The target is an S1 motif domain-containing protein from Pseudanabaena sp. PCC 7367.

Target sequence: MQVAERMAIALAKTDADPNELKKTIAYLRAFADRPGAGQLYFDYLATLAKQGDKIGHSKRTRTYLQNIEVVCREFLLDYQDDVTALLQILGWAARLTRYYAEATPIEELQEMAATELRSEREEAIAAITSQHEFQVGELLDAVVTGLGKGNKVTFEILGTVRLTEKEPKHAKKLTEGQAVKVSVVALREDGSLRKVKYVP

Starting minibinder sequence: NPPDGLLPRQEQDEIVEGLIAFFREILADIPKTPESKENLIEFFQELLPLHGGISKEVSDEFTRRLRAIAAAQ

All structures and binding outcomes here were predicted by computation, and none was measured in the lab.

The first variant combined binder mutations E11G and F43K. E11, in helix 1, had formed a salt bridge with target R34, while F43, in helix 2, had rested against target Y44, T47, L48 and I55. Computed binding went down sharply, and the model could not place the binder reliably. Losing the charge pair and putting lysine on a largely hydrophobic patch could both have contributed.

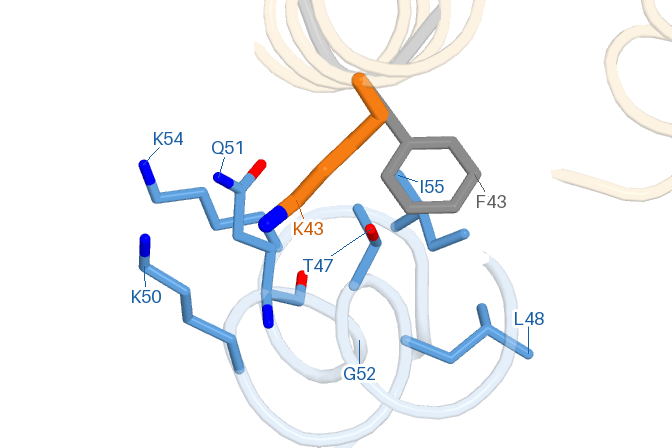
F43K laid onto the earlier pose near target T47, L48, Q51 and I55, with the old side chain gray, the new one orange and target residues blue. These views use one predicted model apiece and draw its polar contacts as dashes; the description keeps to bonds found in a majority of the models.

Next came I15W and E46H. I15 had leaned on target R34, and E46 had hydrogen-bonded to target Q51. The pair was expected to hurt. W15 reached target F31, R34 and L40, and H46 touched Q51 without the hydrogen bond. The salt bridges from binder E11 and D29 also vanished, so the added bulk may have displaced useful contacts.

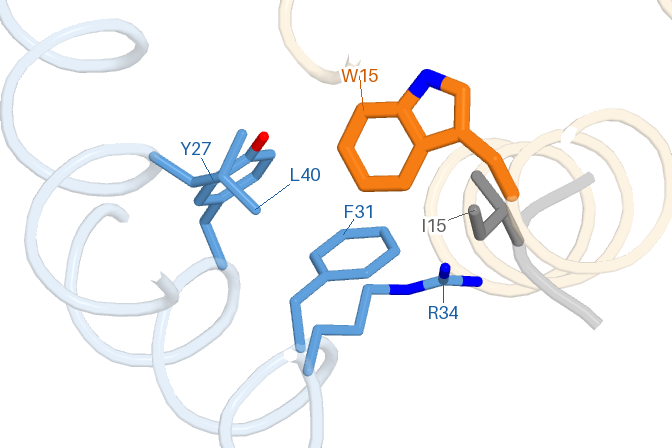
I15W beside target Y27, F31, R34 and L40.

F22Y was paired with F43S. F22, in helix 1, had sat against target A26, Y27 and Y44, the last shared with binder F43. This variant was far less likely to bind, by the model, and had no dependable pose. Serine would leave most of the space at 43 empty, though the tyrosine's effect could not be separated.

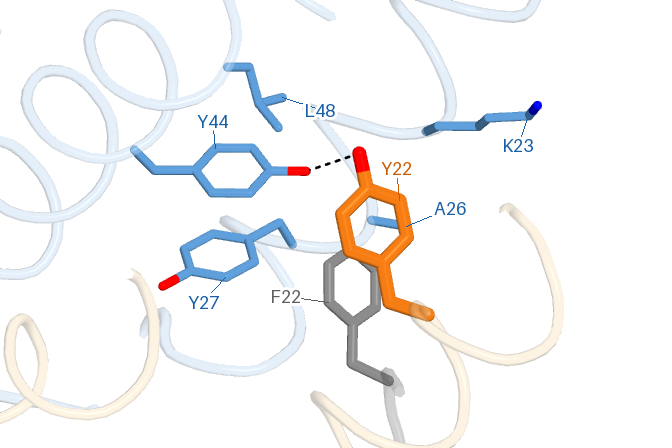
F22Y among target K23, A26, Y27 and Y44.

E25L changed a helix 1 residue that had no consistent contact with the target. Computed binding went up, and this became the working design. L25 only grazed target A26, while neighboring binder I26 gained contact with target K23. Leucine may have helped this stretch of helix settle, but so light a touch explains little.

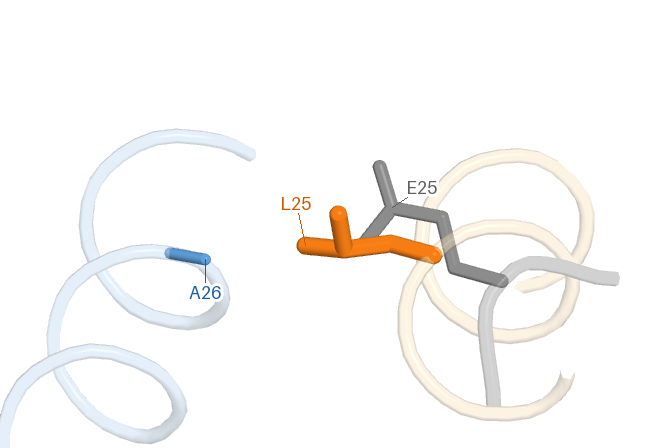
E25L next to target A26.

On that background, I15W was combined with D29Q. I15 had contacted target R34, and D29, also in helix 1, now only brushed target K23. The result was a much poorer predicted binder with no reliable placement. Crowding at 15 and the loss of a negative charge near K23 were both plausible causes.

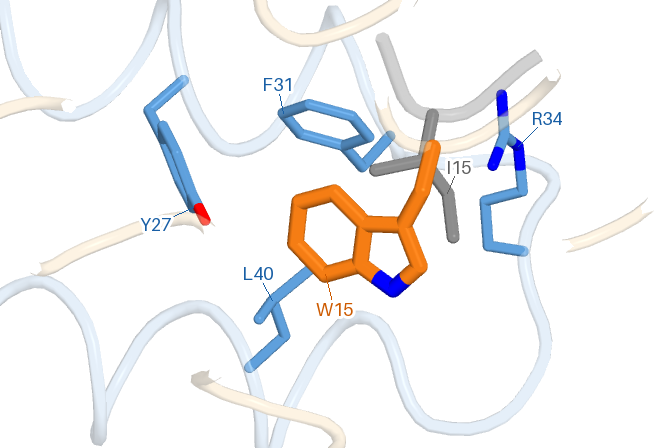
I15W near target F31, R34 and L40.

F43L and E46D shortened two helix 2 side chains. F43 had covered target Y44, T47, L48 and I55, while E46 lay lightly against target T47 and Q51. The combination was computed to be strongly unfavorable. D46 hydrogen-bonded to Q51 and binder E42 gained a salt bridge with target K54, but L43 reached only Q51 and I55. The new polar contacts apparently could not replace the ring's coverage.

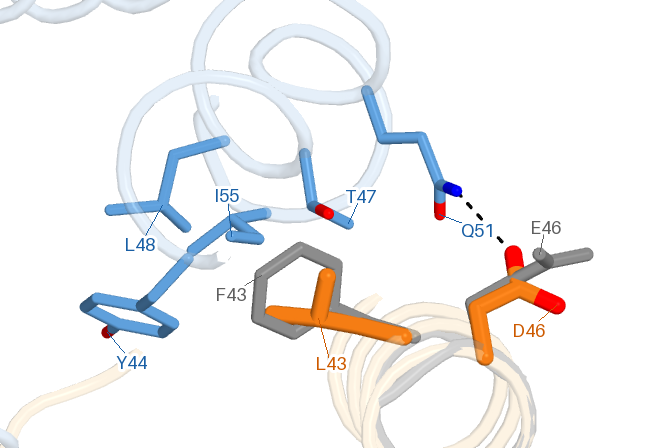
F43L and E46D facing target Y44, T47, L48, Q51 and I55.

Another variant carried I26L and P49K. I26 had rested on target K23, and P49, in helix 2, had no lasting target contact. Computed binding fell. L26 kept the K23 contact and K49 found no partner, while binder L47 lost touch with target T47. A small shift of helix 2 was possible, but the cause was unclear.

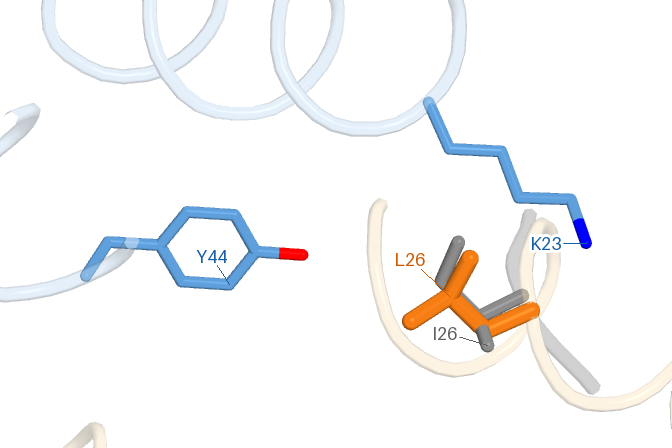
I26L with target K23 and Y44.

L25M and D29E altered residues that had just skimmed target A26 and K23, respectively. Predicted binding was essentially unchanged, so neither was kept. M25 still skimmed A26, while E29 formed a salt bridge with K23 and a backbone hydrogen bond to target H57. Such polar contacts may gain little when they compete with water.

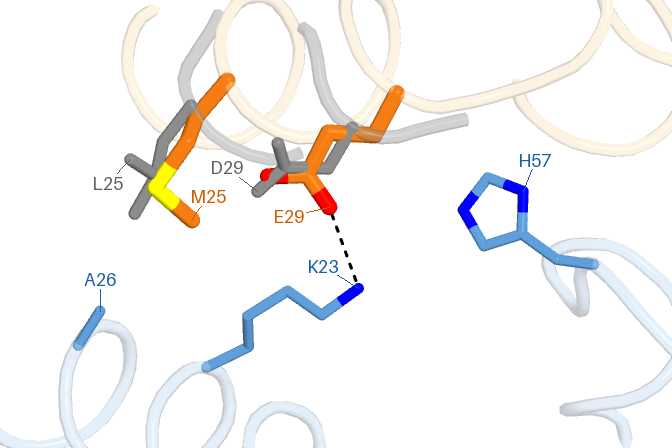
D29E and L25M near target K23, A26 and H57.

I15F, on its own, replaced the isoleucine lying against target R34. It was expected to hurt badly. The ring touched target F31 as well as R34, so the contacts alone did not explain the drop. Together with the tryptophan variants, it suggested that aromatic bulk fits poorly here.

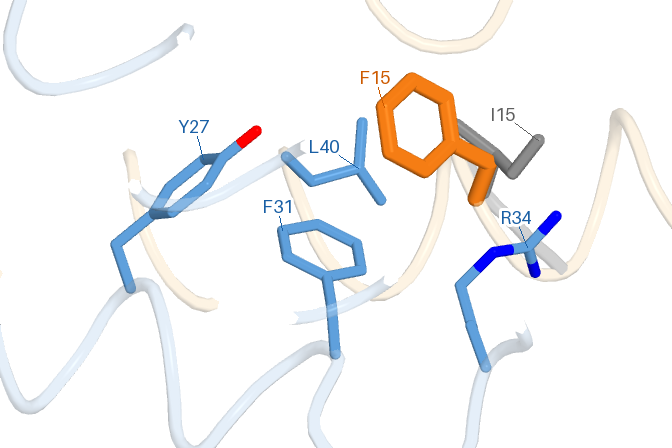
I15F beside target F31 and R34.

F43N put a small amide in place of the ring that had spanned target Y44, T47, L48 and I55. Computed binding dropped steeply, leaving no trustworthy pose. This isolated position 43 and supported the idea that the patch needs a large nonpolar partner.

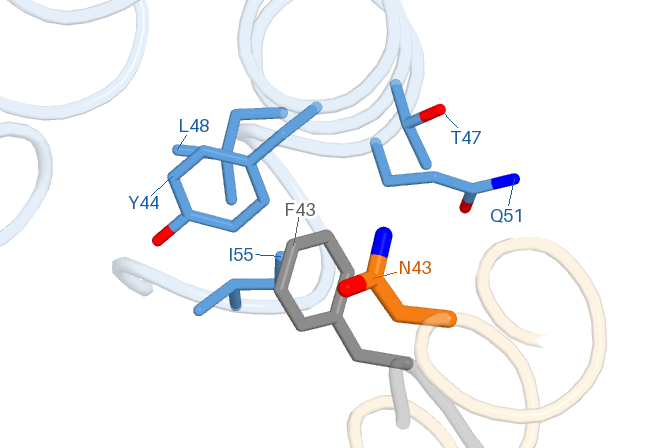
F43N facing target Y44, T47, L48 and I55.

E11R reversed the charge of the residue that had paired with target R34. By the model, the variant was much less likely to bind. R11 made no stable target contact, probably because an attraction had become a repulsion between arginines.

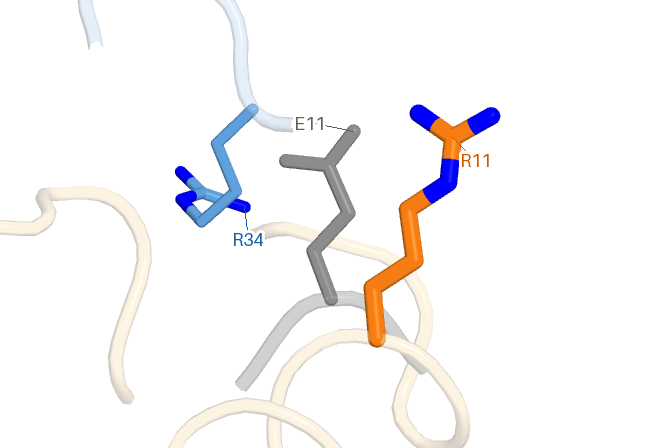
E11R and target R34.

L19F enlarged a helix 1 residue that had touched target F31. Predicted binding stayed about level, and the working design kept leucine. F19 contacted target Y27 as well as F31, so there seemed to be room for a ring but little to gain from it.

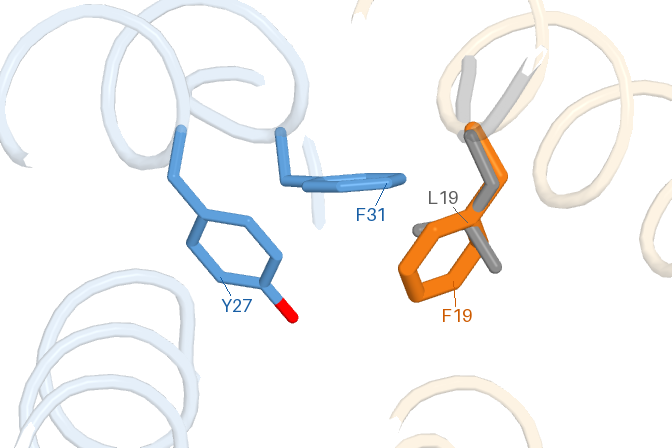
L19F against target Y27 and F31.

F22L came with L50N. F22 had contacted target A26, Y27 and Y44, and L50, in helix 2, had lain against target D43. This was a poorer predicted binder. L22 kept the same partners, N50 only grazed target L40, D43 and T47, and binder I26 lost target K23. Either smaller side chain could have loosened the fit.

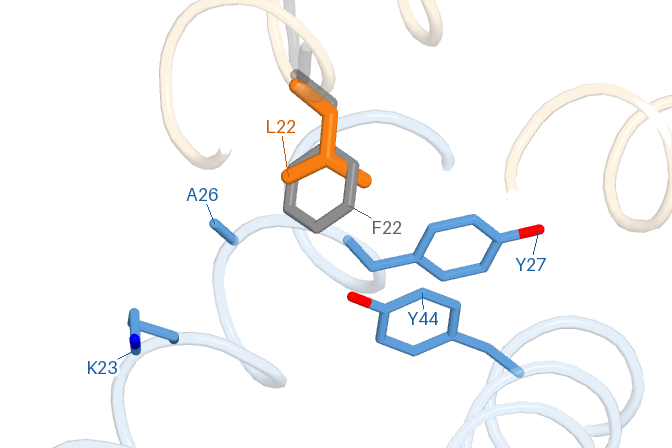
F22L among target A26, Y27 and Y44.

H51Y changed the helix 2 histidine that had hydrogen-bonded to target Y27 and nestled against target F31 and L40. The mutation was computed to be highly unfavorable, and the model found no convincing arrangement. Tyrosine was probably too long to preserve the histidine's hydrogen bond and fit.

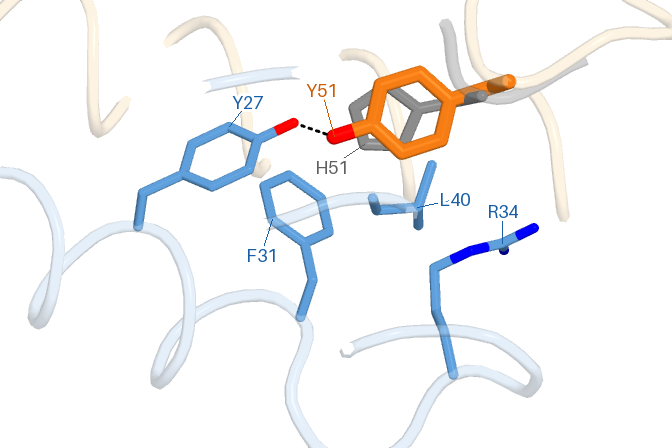
H51Y near target Y27, F31 and L40.

I30Y and H51A followed. I30, in the binder's loop, had brushed target I55, and H51 had engaged target Y27, F31 and L40. Computed binding went far down, with the binder's placement uncertain. Alanine could supply neither the hydrogen bond nor the ring, although Y30 may have shared the blame.

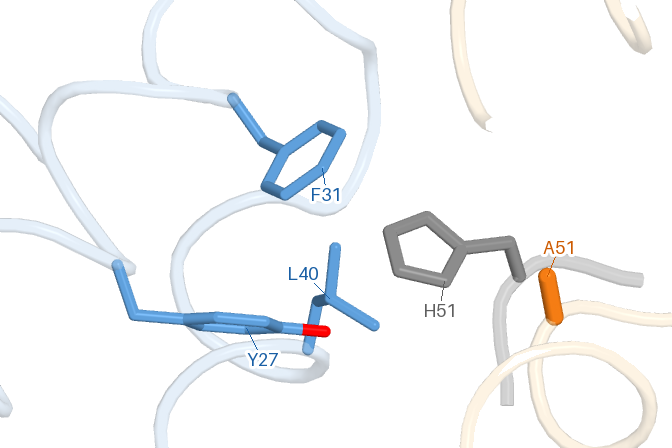
H51A laid onto the earlier pose, with target Y27, F31 and L40.

L25E restored the original glutamate, alongside I26W. L25 had grazed target A26, and I26 had leaned on target K23. The pair made no real difference to predicted binding and was not carried forward. E25 had no regular contact, while W26 reached target L48 and I55. Binder F22 lost target Y44 and P31 lost target H57, but E46 gained a salt bridge with target K50. Since leucine had been favored at 25, the tryptophan may have offset its removal.

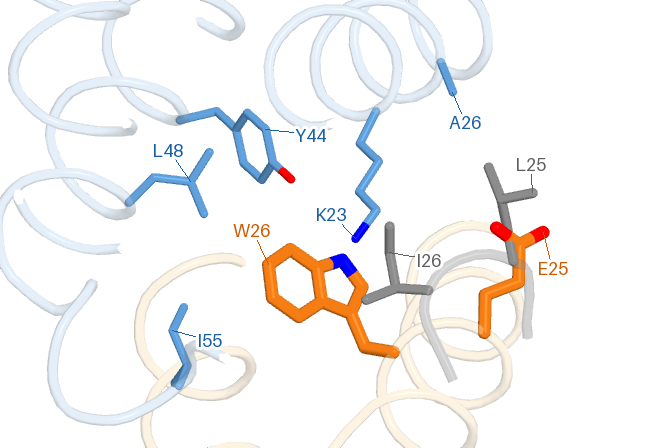
I26W and L25E near target K23, A26, L48 and I55.

F22H was combined with L50Q. F22 had sat against target A26, Y27 and Y44, and L50 against target D43. The variant was more likely to bind, by the model, and became the working design. H22 kept those partners and added a hydrogen bond to Y44, while Q50 kept D43 and hydrogen-bonded to target T47. Binder L19 also gained contact with Y27, and E46 with T47. Adding hydrogen bonds without giving up packing probably helped, though neither mutation was tested alone.

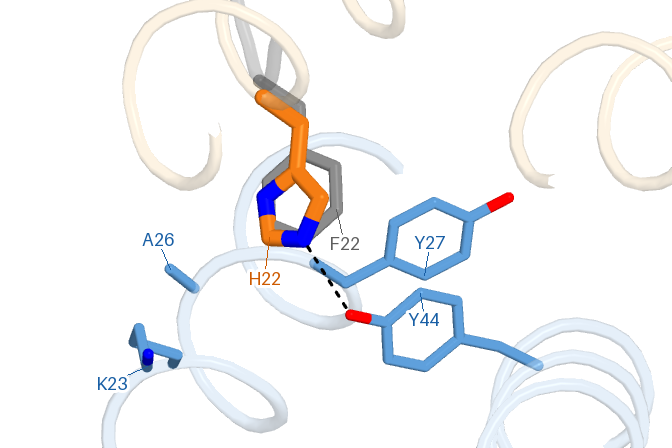
F22H among target A26, Y27 and Y44.

H22S then removed the ring that had contacted target A26, Y27 and Y44 and hydrogen-bonded to Y44. Computed binding went down. S22 was only just in reach of the tyrosines, and binder I26, N39 and E46 also lost contacts. Polarity alone seemed insufficient without the size to fill the site.

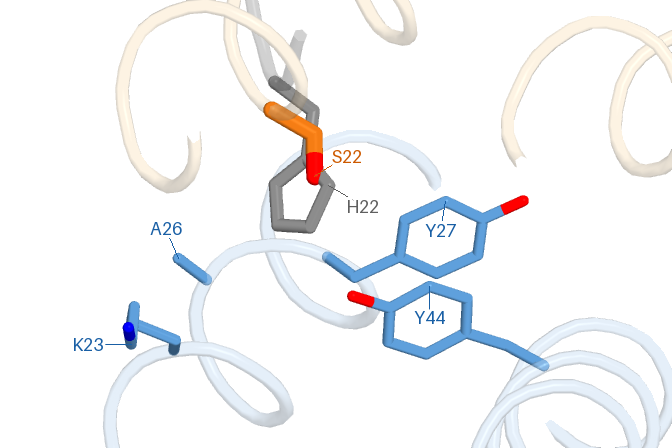
H22S near target Y27 and Y44.

The best design overall carried F22H, E25L and L50Q. It was a far better predicted binder than the start, with a confidently modelled interface.

Final sequence: NPPDGLLPRQEQDEIVEGLIAHFRLILADIPKTPESKENLIEFFQELLPQHGGISKEVSDEFTRRLRAIAAAQ

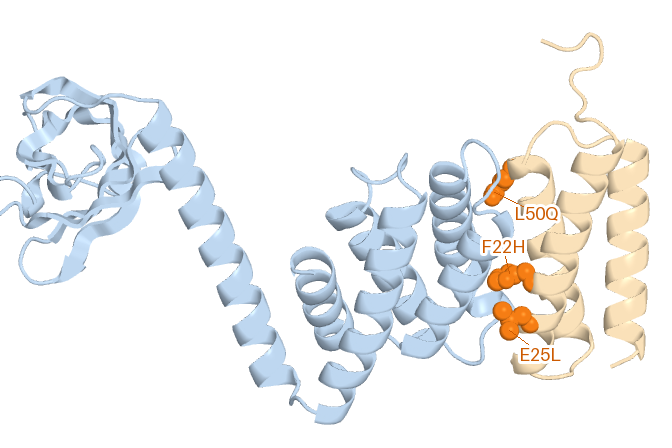
The final complex, with the target pale blue, the binder pale orange and the side chains that differ from the start as orange spheres.

For this target, the predictions favor a large hydrophobic ring at binder position 43, covering target Y44, T47, L48 and I55, and a histidine at 51 that hydrogen-bonds to target Y27 while touching F31 and L40. Target R34 is best met by an acidic residue at binder position 11 and a compact aliphatic one at 15. Binder position 22 appears to need a ring against target Y27 and Y44, and the best computed pairing was histidine there with glutamine at 50, reaching target T47. Leucine was favored over glutamate at binder position 25, while 19 accepted leucine or phenylalanine.

The model argues against smaller or charged replacements at binder position 43, aromatics at 15, a positive charge at 11, serine at 22 and tyrosine at 51. Extra contacts did not reliably raise computed binding, so they are best added where the existing packing and charge pairs can stay intact.